The target is a bacterial DUF982 domain-containing protein.

Target sequence: MDRLQFEVPVRIAPAPGLPVEEIYSVEQALDFLQNWPARRQGKIHEAAFNACFGATVDVVKTEDACRAFMTFCRVSGLLAKDMMVPGKRGGEARGLRI

Starting nanobody, numbered sequentially along the chain: QVQLQESGGGLVQAGGSLRLSCAASGNTRNIYIMGWYRQAPGKERELVAGIAFQGRTLYADSVKGRFTISRDNAKNTVYLQMNSLKPEDTAVYYCAVKQRPPGGRFRLYKYWGQGTQVTVSS

Here is the predicted structure of the unmutated complex.
Amino acid sequence: MDRLQFEVPVRIAPAPGLPVEEIYSVEQALDFLQNWPARRQGKIHEAAFNACFGATVDVVKTEDACRAFMTFCRVSGLLAKDMMVPGKRGGEARGLRI
Amino acid sequence: QVQLQESGGGLVQAGGSLRLSCAASGNTRNIYIMGWYRQAPGKERELVAGIAFQGRTLYADSVKGRFTISRDNAKNTVYLQMNSLKPEDTAVYYCAVKQRPPGGRFRLYKYWGQGTQVTVSS
């Protein structure tokens, strides 16, 4: 199993009219965080970046990096609506999606 | 395919300084994260310091305030300035990089150097 893979992908809606993106790993989260506009990179962005960076260099657990990334997404208004629907977790939740 | 060459290791007395360098060659586009790890005899390899493309850094607690990581993106080279060296810093130091291949959101590929010995005598 990939050490940096999230147990449940983080689903984000980066702008109105754009497709939902799925972030499956710390590496994808870092790429997203790196490309975030500089003027919007506040303390929550910094915390998420540091947690994800720490995971890639083996000093932070992937679970903690995922949690920090999700906090950044929530505060930034990025979470897709279906991330807030009960039953959208793990393989069982994914089995109900179409 | 990235090749990494460490240099700058050696023997130094406690309290001294060394500067390690690691130059990346080959297909060096999009080297995203560069870092230094170390492995002392009988111990597991551990992170010393990391630096992301835009300059964000992370240090092991044991080296904070004594070691400084930096990078020259034009030369694809990472440096580790090691000050106030202690015998406990004795290890083989390895350079590592993570590269994002062009064209996607797929995994970062990790490459390792062969290592350079740092020995700190009392």

All structures and binding effects described here were computed, and none was measured.

## Round 1: I33T and R56T

Together, I33T in CDR1 and R56T in CDR2 greatly reduced predicted binding. In the starting template, Ile33 rested against target Phe53, and Arg56 lay along target Glu46 and Phe49. The variant could not be placed reliably. Threonine is more polar than isoleucine and much shorter than arginine, so either edit may have weakened the packing.

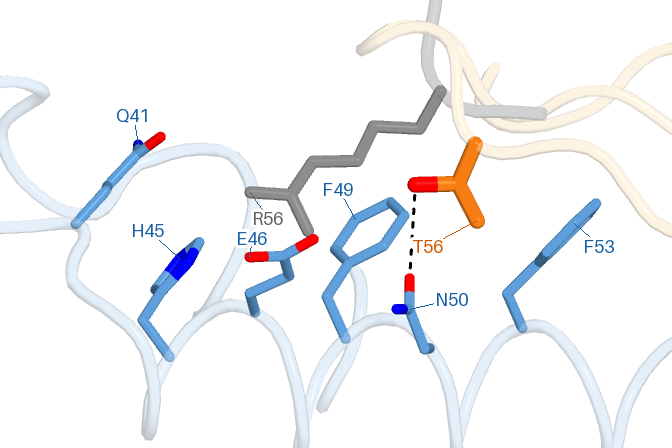
R56T near target Glu46 and Phe49, with the old side chain gray, the new one orange and target residues blue. Here and below, any dashes link polar atoms that lie close in one sampled model; the description keeps to bonds found in a majority of the models.

## Round 2: Y109E

Y109E in CDR3 left predicted binding essentially unchanged. Neither side chain made lasting contact with the target, which may explain why a new charge was tolerated. Elsewhere, binder Tyr32 traded packing on target Leu30 for a hydrogen bond to Asp31, and binder Lys98 settled against target Thr56. The template was retained.

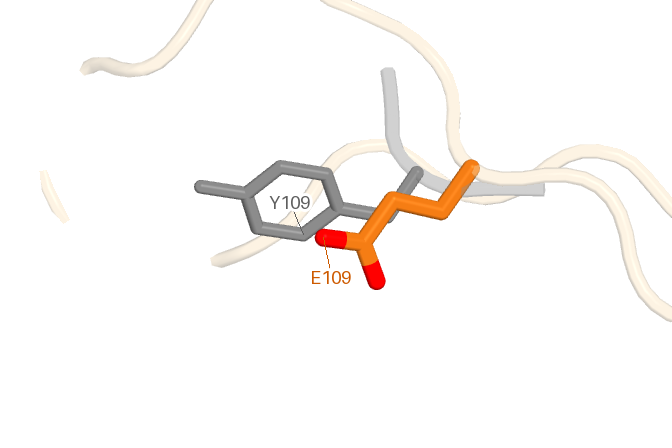
Y109E, with no target residue close enough to show.

## Round 3: F53N

The CDR2 edit F53N ranked lower than the template. The binder's Phe53 had only grazed target Gln34, and the asparagine variant had no dependable binding position. So light a contact does not readily explain the loss.

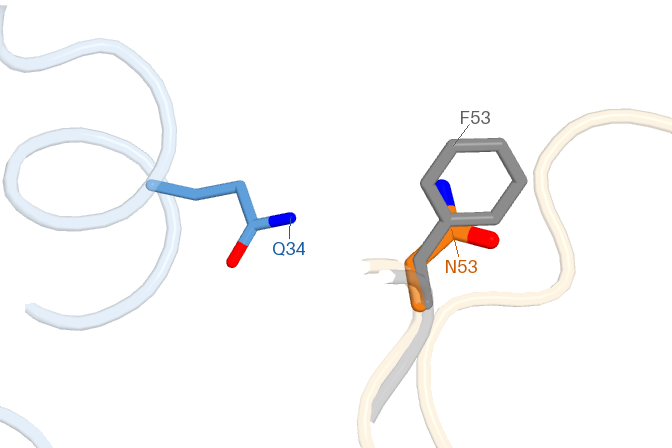
F53N near target Gln34, with the variant overlaid on the earlier pose.

## Round 4: T57Y and L58W

T57Y and L58W, both in CDR2, were computed to be strongly unfavorable. Binder Leu58 had packed against target Phe53, which binder Thr57 only brushed. The variant's placement was uncertain. The large rings may have crowded this surface, although their separate effects were unresolved.

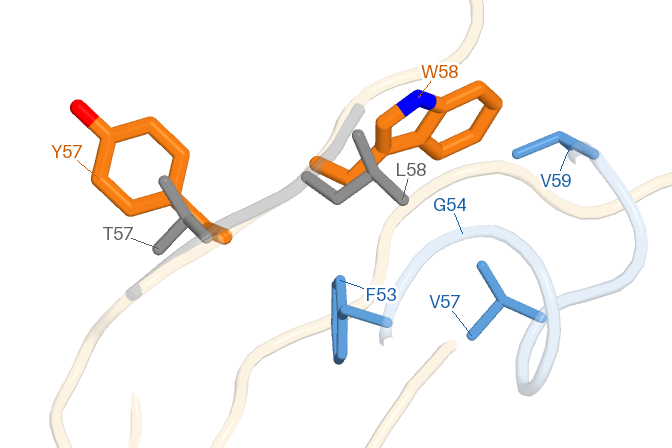
T57Y and L58W near target Phe53, Gly54, Val57 and Val59.

## Round 5: L58F

L58F alone also ranked far lower, leaving no convincing model of the complex. Phenylalanine preserved the hydrophobic character of the binder's Leu58 but was larger and flatter. Together with the tryptophan variant, this suggested that the space beside target Phe53 suited a compact aliphatic side chain.

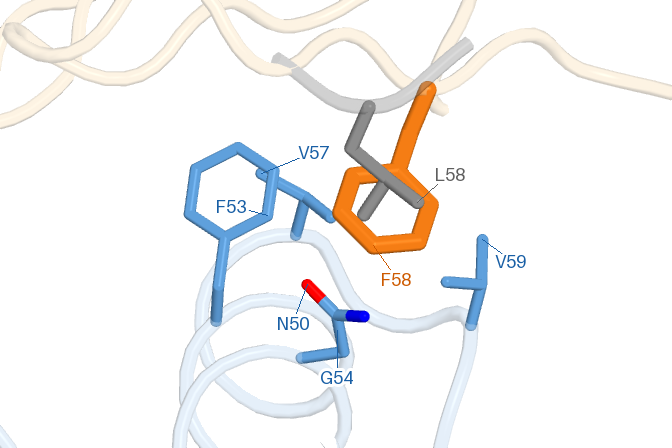
L58F near target Phe53, Val57 and Val59.

## Round 6: I33L

I33L was expected to hurt binding severely. The binder's Ile33 had packed on target Phe53, whereas the leucine variant found no reliable fit. The two residues are isomers that branch at different carbons, so the position appeared sensitive to shape as well as hydrophobicity.

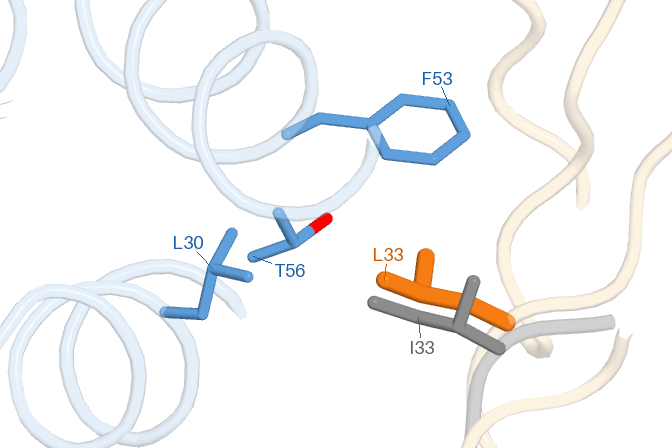
I33L near target Leu30, Phe53 and Thr56.

## Round 7: Y32W and I33V

With Y32W and I33V in CDR1, predicted binding was reduced. Binder Tyr32 had packed against target Leu30 and Gln34, hydrogen bonding to the backbone of the former and to the latter. Tryptophan lacks its hydroxyl, while valine offers target Phe53 one carbon less than isoleucine. Either edit could have contributed, and the variant's contacts were too uncertain to interpret.

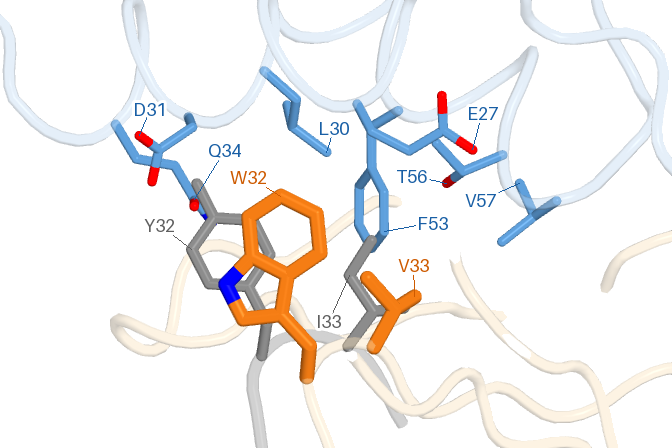
Y32W and I33V near target Leu30, Gln34 and Phe53.

## Round 8: R105N

R105N in CDR3 improved predicted binding and became part of the template. Arg105 had only skimmed target Gln28, and Asn105 made no persistent contact. The new packing appeared elsewhere, between binder Phe106 and target Glu27 and between binder Lys98 and target Thr56. The benefit may therefore have come indirectly, from the way the loop settled.

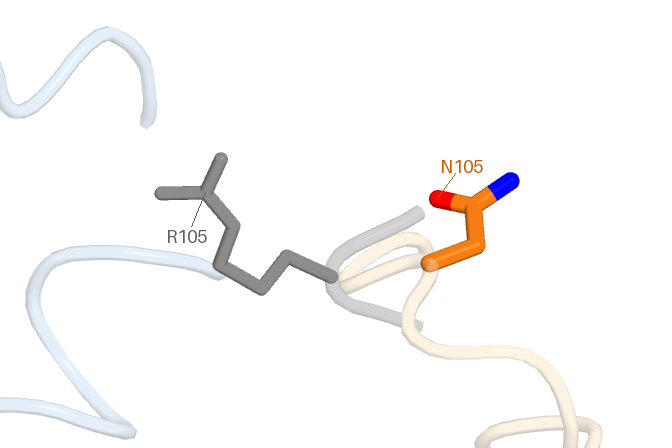
R105N, with the old binder overlaid on the new pose and no target residue close enough to show.

## Round 9: R56F

Predicted binding fell sharply with R56F. The binder's Arg56 had lain against target Phe49, but the variant could not be positioned with confidence. Both replacements tried here, threonine and phenylalanine, lacked arginine's reach and positive charge, which may suit an aromatic surface near target Glu46.

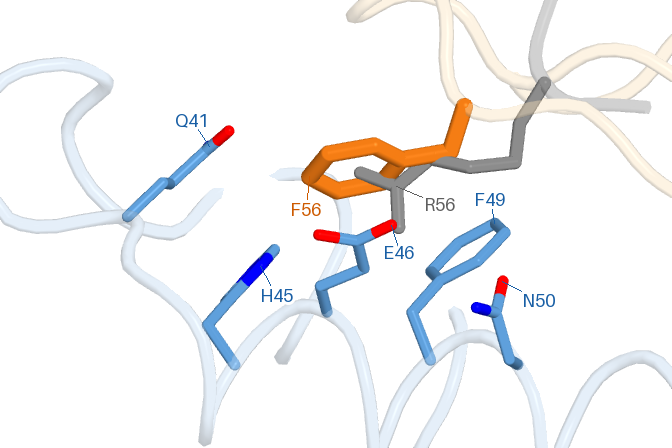
R56F near target Glu46 and Phe49.

## Round 10: R107D

R107D in CDR3 was computed to be unfavorable. Arg107 had formed a salt bridge with target Asp2, and the variant yielded no trustworthy complex. Aspartate presumably forfeited that attraction and brought a negative charge toward an acidic region.

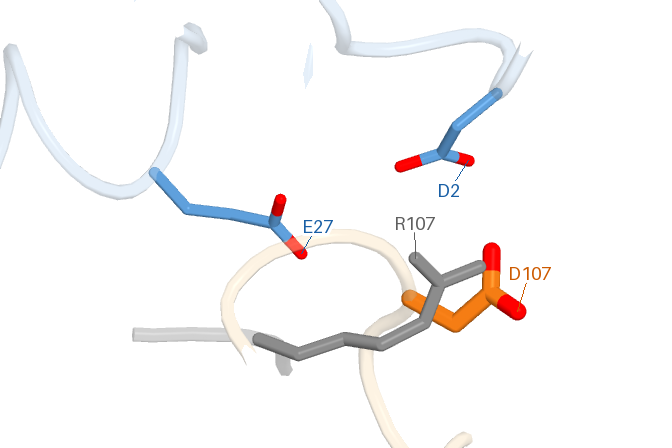
R107D near target Asp2 and Glu27, with the variant overlaid on the earlier pose.

## Round 11: A52F

A52F in CDR2 greatly improved predicted binding. Ala52 had packed against target Phe49 and Phe53, and the new ring kept those partners while reaching Leu30 and Gln34. It probably filled hydrophobic space that a methyl group left empty, outweighing the loss of binder Tyr32's hydrogen bond and packing with target Gln34. The edit joined R105N in the template.

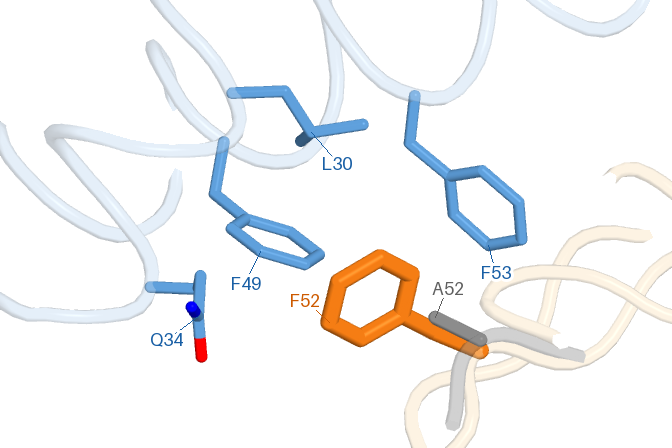
A52F near target Leu30, Gln34, Phe49 and Phe53.

## Round 12: R107I

R107I ranked below the new template. Here binder Arg107 made only glancing contact with target Asp2 and Glu27, and isoleucine retained just the touch on Glu27. Since both acidic and hydrophobic replacements lost ground, positive charge seemed useful here even without a steady salt bridge.

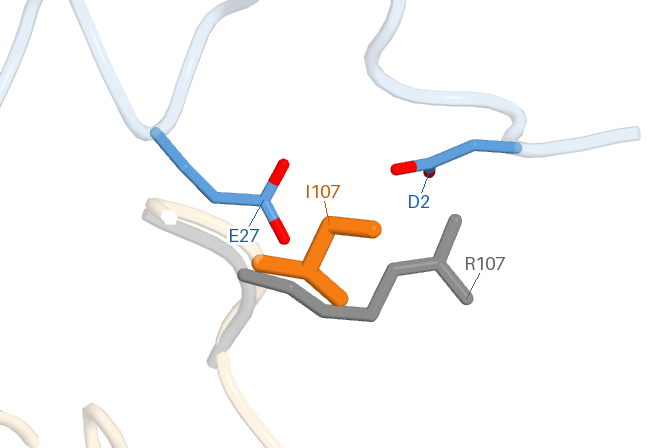
R107I near target Asp2 and Glu27.

## Round 13: K98G and P101I

The CDR3 pair K98G and P101I was expected to hurt binding considerably. Lys98 had hydrogen bonded to the backbone of target Thr56, despite lying near the like charge of target Arg3, while Pro101 had no regular partner. No clear binding arrangement emerged for the variant. Glycine removed the lysine's hydrogen-bond donor, and either edit could have loosened the loop.

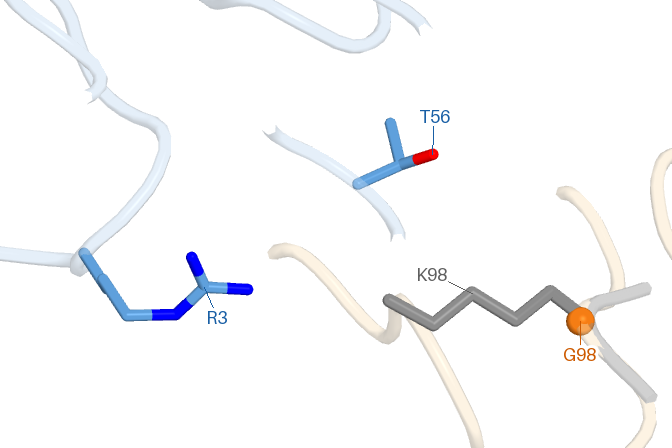
K98G near target Arg3 and Thr56, with the variant overlaid on the earlier pose.

## Round 14: T57I

T57I made no appreciable difference to predicted binding and was not carried forward. Like threonine, isoleucine only brushed target Phe53, suggesting that added hydrophobicity gained little at this peripheral binder position.

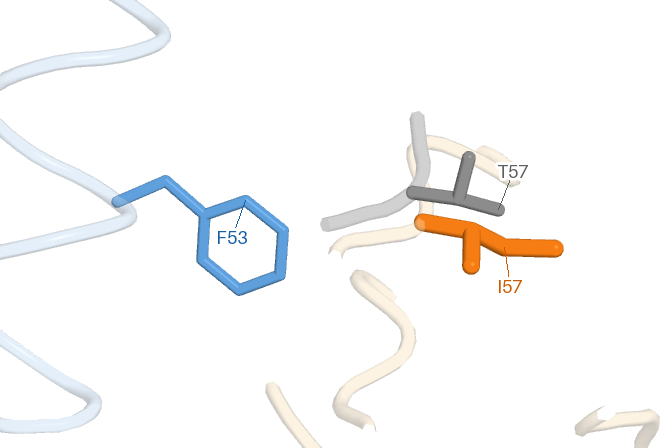
T57I near target Phe53.

## Round 15: K98R and K110R

K98R and K110R in CDR3 were computed to be favorable, and both entered the template. Arg98 kept the hydrogen bond to the backbone of target Thr56 and packed against that residue, and the close approach to target Arg3 disappeared. Arg110 formed a salt bridge with target Asp58, which lysine had only grazed. Arginine's longer reach and broad guanidinium group may have helped at either site, but the edits were not tested separately.

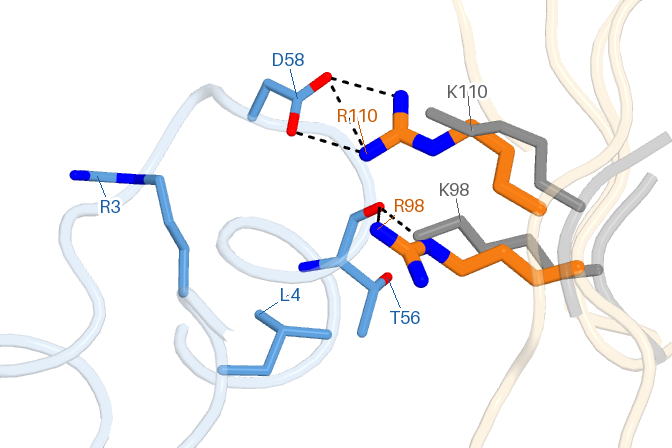
K98R and K110R near target Arg3, Thr56 and Asp58.

## Round 16: I33W

I33W ranked far below the template and was discarded. Binder Ile33 had nestled against target Phe53 and Thr56, whereas the variant lacked a credible placement. The indole ring was probably too large for a site that seemed closely matched to isoleucine.

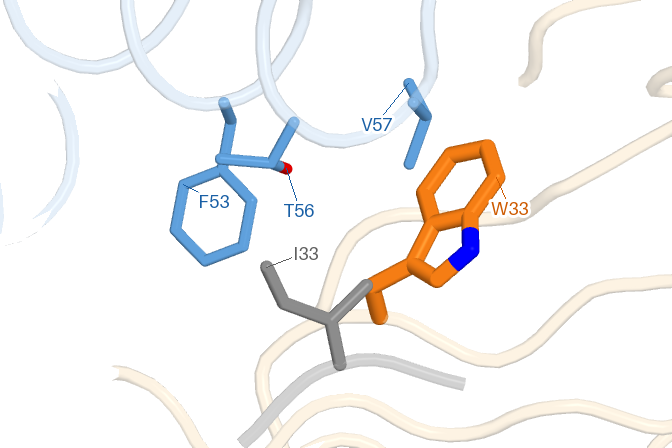
I33W near target Phe53, Thr56 and Val57.

## What the predictions favored

The best design, from round 15, carried A52F, K98R, R105N and K110R. It ranked far above the start, and its interface was predicted with confidence.

Final sequence: QVQLQESGGGLVQAGGSLRLSCAASGNTRNIYIMGWYRQAPGKERELVAGIFFQGRTLYADSVKGRFTISRDNAKNTVYLQMNSLKPEDTAVYYCAVRQRPPGGNFRLYRYWGQGTQVTVSS

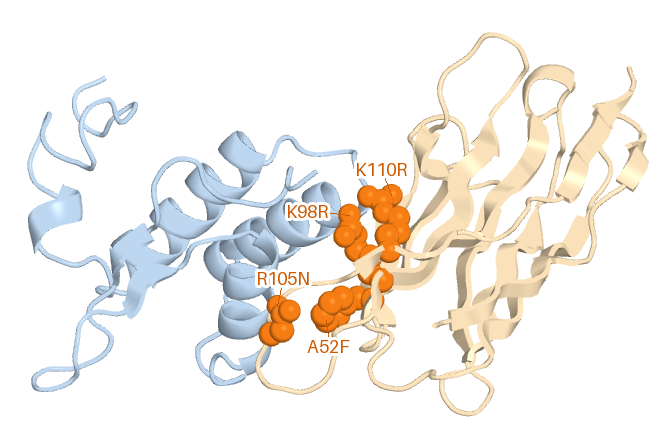
The final complex, with the target pale blue, the binder pale orange and side chains that differ from the start as orange spheres.

The predictions favored close packing around target Leu30, Phe49 and Phe53. This called for an aromatic ring at binder position 52, isoleucine at 33, leucine at 58 and arginine at 56. Framework Leu47, never varied, extended the packing to target Val57 and Val59.

Around this core, binder arginines supplied polar contacts: Arg98 with the backbone of target Thr56, and Arg100, Arg107 and Arg110 with target Asp31, Asp2 and Asp58, respectively. Binder Phe106 and Leu108 lay against target Glu27. Positive charge was not needed everywhere, as asparagine was preferred at binder position 105.

The predictions argued against reshaping binder Ile33, placing rings at 56 or 58, replacing the binder's Phe53 with asparagine, or removing the positive charge at 107. Added bulk was favored at 52, where there appeared to be room to fill.